User: The target is YedF, a sulfurtransferase-like selenium metabolism protein from Bacillota. What chemical problem does it pose for a nanobody?

Target: MKKVIDARGLSCPQPVVLTKKALEGVEINEVLTIVDNLTALENVSRMVKTLQLESVVDEKEGEYYINIFKDEGLQGKDEKETLEGNTVILIGSNVLGSGDDKLGAALMKSFLYTLTQMEGEIKCAIFMNSGVLLTTAGSELIEHLQVLAEQGTEILSCGTCLDFYNVSNKLAVGTVTNMYTITEKLLHAGRVLSF

Starting binder: QVQLQESGGGLVQAGGSLRLSCVASGRISYTTSNVWFRQAPGKERKFVAAIFEDLTDAAESVKGRFTISRDNAKNTVHLQMNSLKPEDTAVYYCHSNPYYSSKFYWGKGTQVTVSS

Structure prediction before any mutation:
């Protein structure tokens, strides 16, 4: 079943609330939410990503058509399947290790390159704090991260951190995430490696 | 699925100007960063300029000379390049990264050659 939510002209938080309620329908497998401003688009898209659902956004004449799909292989919380072979890495710094920053930067470059040679080992890589400097344009590591993404690794960057470092305008690989999604990924991982 | 096509490259004398365009086969959402990169022969791809919403940034080496803009109605990103120098000679690539999708896109590149 597909449900259409016309949220044009509605103020925060109504577009998110209506969309979330529509997604809770047991026979609903697709929701189209229509919004007319970027704040609403961002909020609905963030909620959809937090729920680990896929979406496709089409823009037409200042309106945004957000197609949300419930049956994209997202789990209903089979914790056994989530934990098996599910390695998540948390990268909290733009350098690897504490000490000399030039060495730490070289080590981070070597580490991420080495990960590209170990296909299928990393399910998700989460970038926080100064780590978001690695996922934004200007980073020497963008091509390594793009290879990881093409191999199936989910690349997530903390939105608050992107804002703090004034690089929210140039995320060049992966998606923006929030603390709820980060925490959920860490708690449900089969193994977490923190750097 | 989005495909990006660059145009507007060519040969120009130092001090001249070029305007690059990048046309997307689908709509460019407002929550997408569009970035121009360039790659000189034998070197790695380097950041040139980025736009997200109405916010822009440019590499220090091109600040004041290059201006990025985006026309969402035409699904087009532009790079206005003024006061060109031989050092700006490179293949210029258009890049698109939607912030709420797991996909990113590259164009095939357009050659810019600045003669002295």

Model: The site is largely loop, flanked by helix, and mixes charged side chains with exposed backbone and small nonpolar patches. A binder has to replace the water around those polar groups with suitable partners. The structures and outcomes here all come from computation, with nothing measured. Numbering runs sequentially along each chain, without an antibody scheme.

User: Binder R27, in CDR1, has no steady target contact. Does R27K improve complementarity?

Model: No, predicted binding is about the same. Lysine keeps the charge and only grazes target K60. The starting design stays.

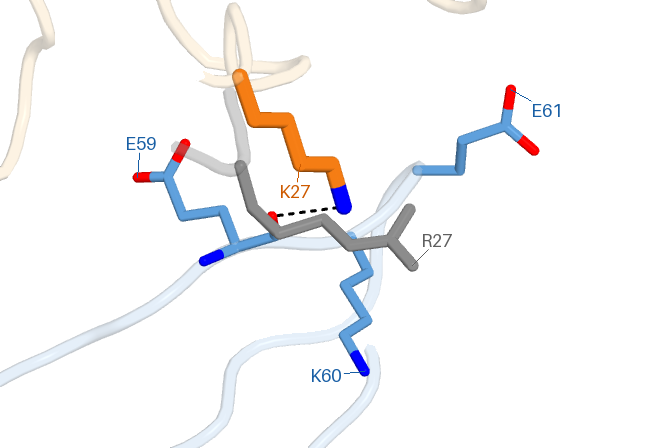
R27K near target E59, K60 and E61, with the old side chain gray, the new one orange and the target blue. In every panel, a dashed line is a polar contact in that particular model; only those that persist from model to model count as bonds in the text.

User: Binder F104, in CDR3, packs against target Q146, E150 and V173. Would F104Q beat the starting design?

Model: Probably not; it is predicted to fall far short, with no reliable binding pose. A flexible amide likely cannot replace the ring's broad nonpolar face.

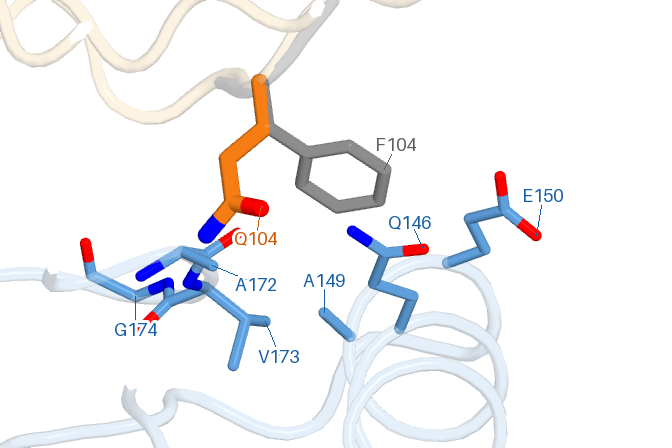
F104Q with target Q146, E150 and V173.

User: Would F104P, replacing that same ring, be worth keeping?

Model: No, predicted binding declines sharply, and the pose is uncertain. Proline probably lacks the reach and also constrains the backbone.

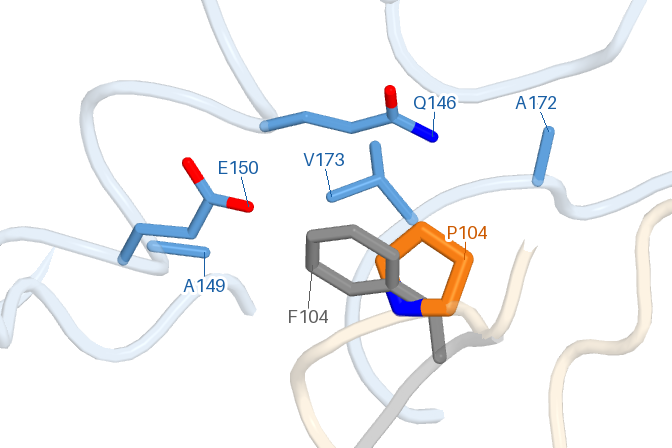
F104P beside target Q146, E150 and V173.

User: Binder Y99, in CDR3, hydrogen-bonds to the backbone of target S168, K170, L171 and V176, and packs against S168, L171 and V176. Which way does binding move with Y99R?

Model: Far downward in the prediction, with no dependable pose. Arginine can donate hydrogen bonds, but probably cannot reproduce tyrosine's fit.

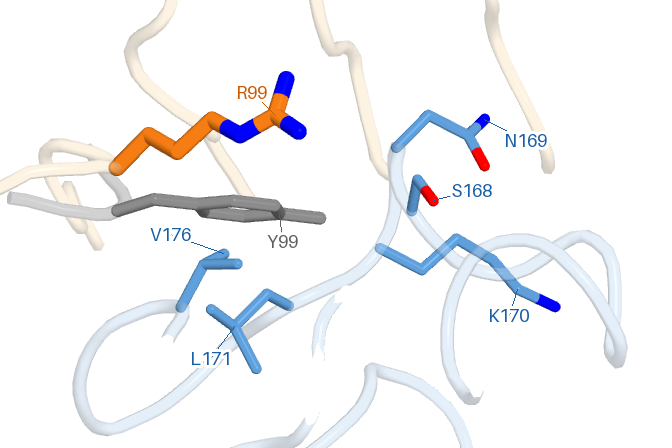
Y99R with target S168, K170, L171 and V176.

User: Evaluate Y99K, in that same niche.

Model: Predicted affinity drops steeply, again without a convincing pose. Both replacements suggest that a flexible cation is a poor substitute for a rigid ring bearing a hydroxyl.

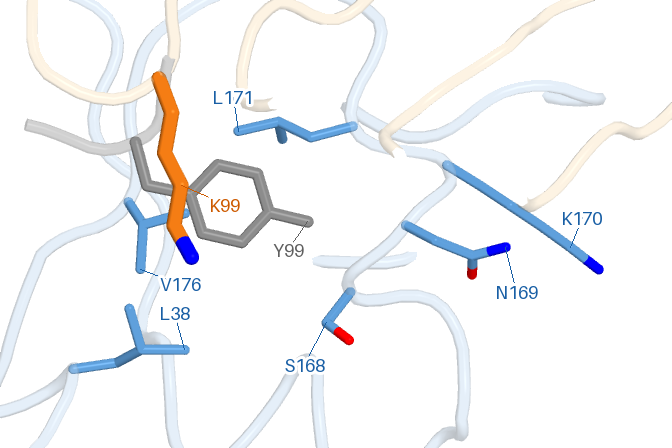
Y99K among target S168, K170, L171 and V176.

User: Binder Y30, in CDR1, only brushes target E59. Does Y30S improve the fit?

Model: No, computed binding is essentially unchanged. S30 hydrogen-bonds with target D58 and E59, binder S29 and T31 bond to target V57's backbone, and binder F37 meets target A137. These extra contacts bring no clear gain, and the mutation is dropped.

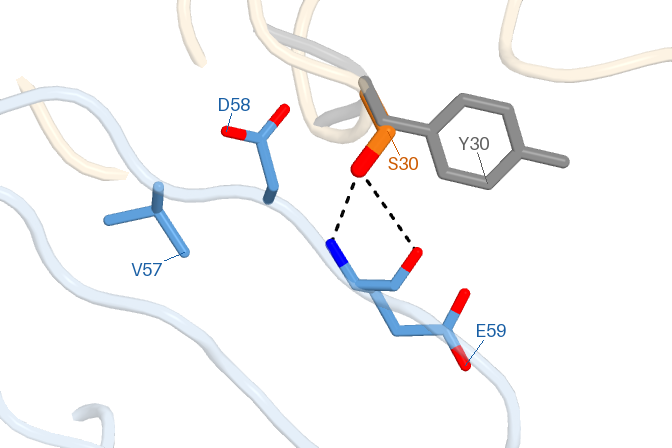
Y30S near target V57, D58 and E59.

User: Binder S33, also in CDR1, hydrogen-bonds to target L171's backbone. Would S33G outdo the best design so far?

Model: Probably not; it is expected to be far weaker, and cannot be placed confidently. Losing the hydroxyl may leave that backbone without a partner, and glycine may loosen the binder.

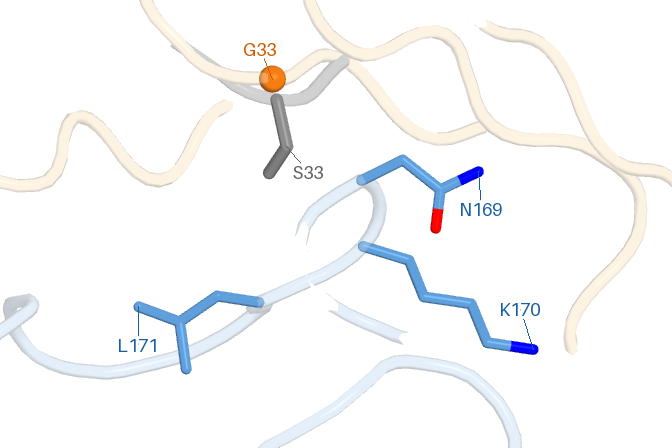
S33G beside target N169, K170 and L171.

User: Binder H95, in CDR3, hydrogen-bonds to target Q146 and the backbone of A172, and packs against A172. Is H95V worth adopting?

Model: No, modelled binding falls heavily, and no trustworthy pose emerges. Valine's side chain can make neither hydrogen bond, which likely explains the loss.

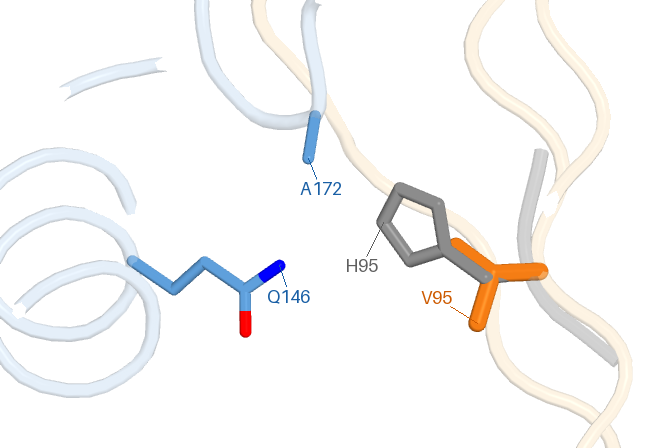
H95V with target Q146 and A172.

User: Binder L55, in CDR2, makes only glancing contact with target N169. Where does L55S take binding?

Model: Upward, by a large predicted margin. Serine hydrogen-bonds to N169, and a small hydroxyl plausibly suits that amide better than a greasy side chain does. L55S is carried forward.

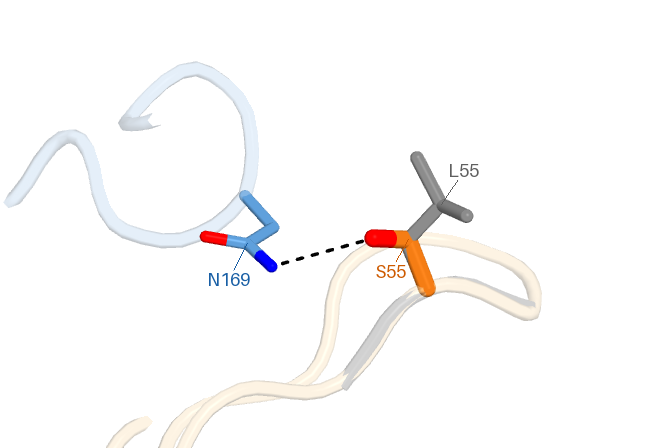
L55S beside target N169.

User: Binder D57, in CDR2, forms a salt bridge with target K170. Assess adding D57N.

Model: Predicted affinity decreases greatly against the L55S design, and the pose becomes unreliable. Asparagine has nearly the same shape, so the negative charge appears to be what matters.

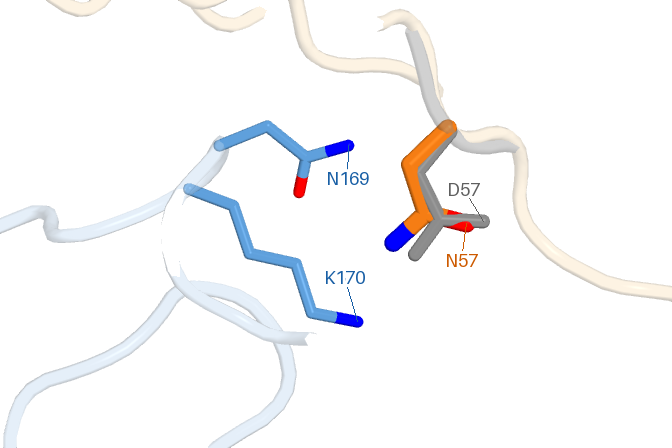
D57N near target N169 and K170.

User: Binder F104 still lies against target Q146, E150 and V173. Does F104H improve complementarity?

Model: No, predicted binding is much worse, with no settled pose. Histidine is aromatic but smaller and more polar, so a ring alone seems insufficient.

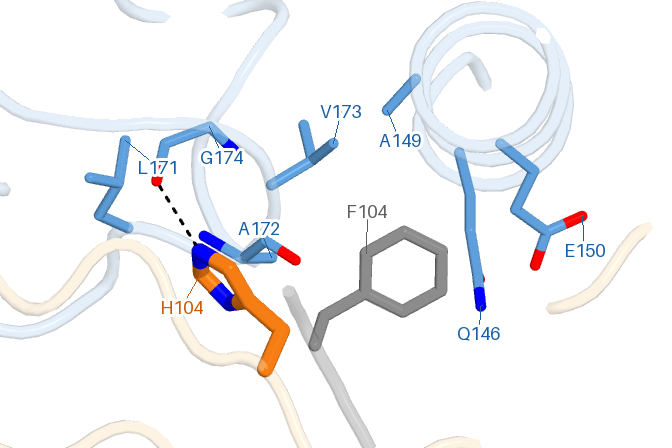
F104H with target Q146, E150 and V173.

User: Binder F52, in CDR2, packs against target N169. Would F52S beat the best design so far?

Model: Probably not; it falls far behind in the prediction and lacks a credible pose. Serine suits position 55, but here N169 seems to need a broad surface to rest against.

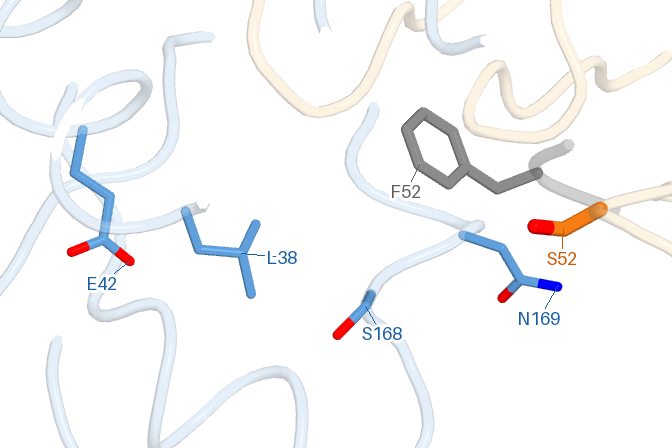
F52S near target S168 and N169.

User: Would F104V be worth keeping, in place of the ring on target Q146, E150 and V173?

Model: No, computed binding declines steeply, leaving the pose in doubt. Valine is nonpolar but short. Together, the substitutions here suggest that both size and nonpolar character count.

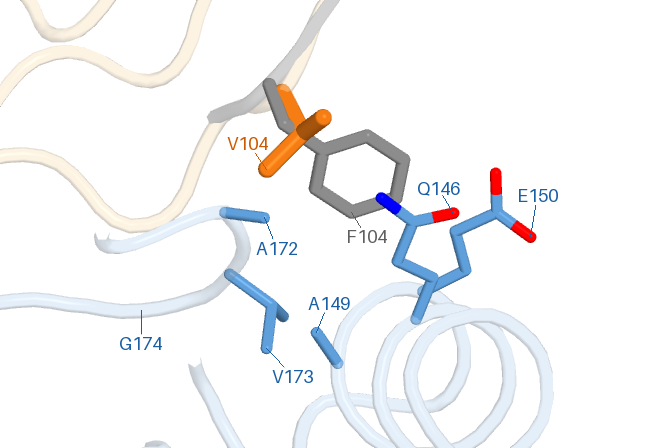
F104V facing target Q146, E150 and V173.

User: Binder S102, in CDR3, just grazes target T175. Which direction does binding move with S102P?

Model: Upward, in the prediction. Proline touches T175 just as lightly, so contacts don't explain the gain; it may stiffen the loop in a useful shape. S102P joins L55S.

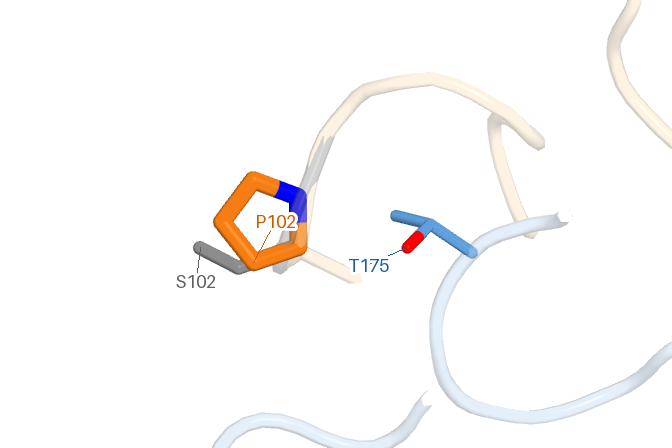
S102P near target T175.

User: Binder P98, in CDR3, lightly touches target G174 and T175. Evaluate adding P98N.

Model: Predicted affinity increases, and the mutation is kept. Asparagine makes the same faint contacts, while binder F37 and Y100 lose packing against target A137 and V176, respectively. The contacts leave this gain unexplained.

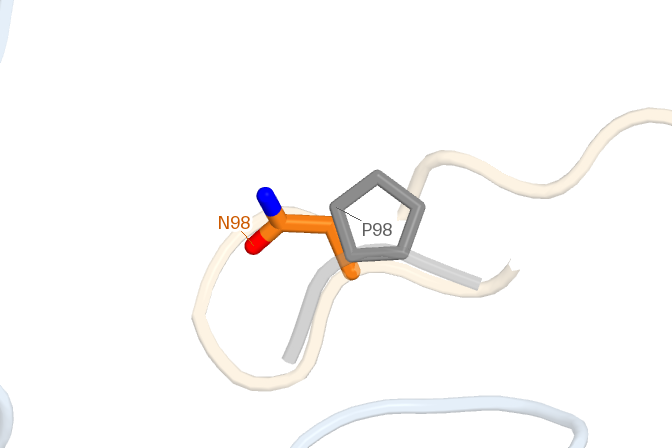
P98N, with no target residue close enough to be drawn.

User: Which design is best overall?

Model: The one carrying L55S, P98N and S102P. It is predicted to bind far better than the start, with a confidently modelled interface.

Final binder: QVQLQESGGGLVQAGGSLRLSCVASGRISYTTSNVWFRQAPGKERKFVAAIFEDSTDAAESVKGRFTISRDNAKNTVHLQMNSLKPEDTAVYYCHSNNYYSPKFYWGKGTQVTVSS

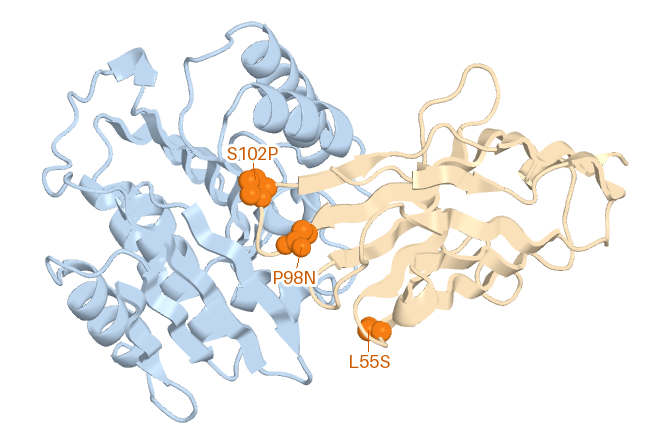
The whole final complex, with the target pale blue, the binder pale orange and the side chains of L55S, P98N and S102P as orange spheres.

User: What does this target want from a binder?

Model: The predictions favor satisfying the target's backbone from S168 to V176, using the binder's serine at 33, histidine at 95 and tyrosine at 99. They favor phenylalanine at binder 104 against target Q146 and E150, and a negative charge at 57 for target K170. Around target N169, they favor a ring at binder 52 and a small hydrogen-bonding side chain at 55.

Binder N97 also bonds to that backbone. In the framework, V35 and F47 cover target A137, W106 meets target Q146, and E44 and R45 pair with target K109 and E143, though E44 also nears the like-charged target E140. None of these binder positions is tested by mutation.

The predictions argue against shrinking the rings at 52 and 104, putting cations at 99, neutralizing 57, or removing the hydrogen-bonding groups at 33 and 95. The room for predicted improvement lies at lightly touching positions, with serine at 55, asparagine at 98 and proline at 102, while the mutations at 27 and 30 make little difference.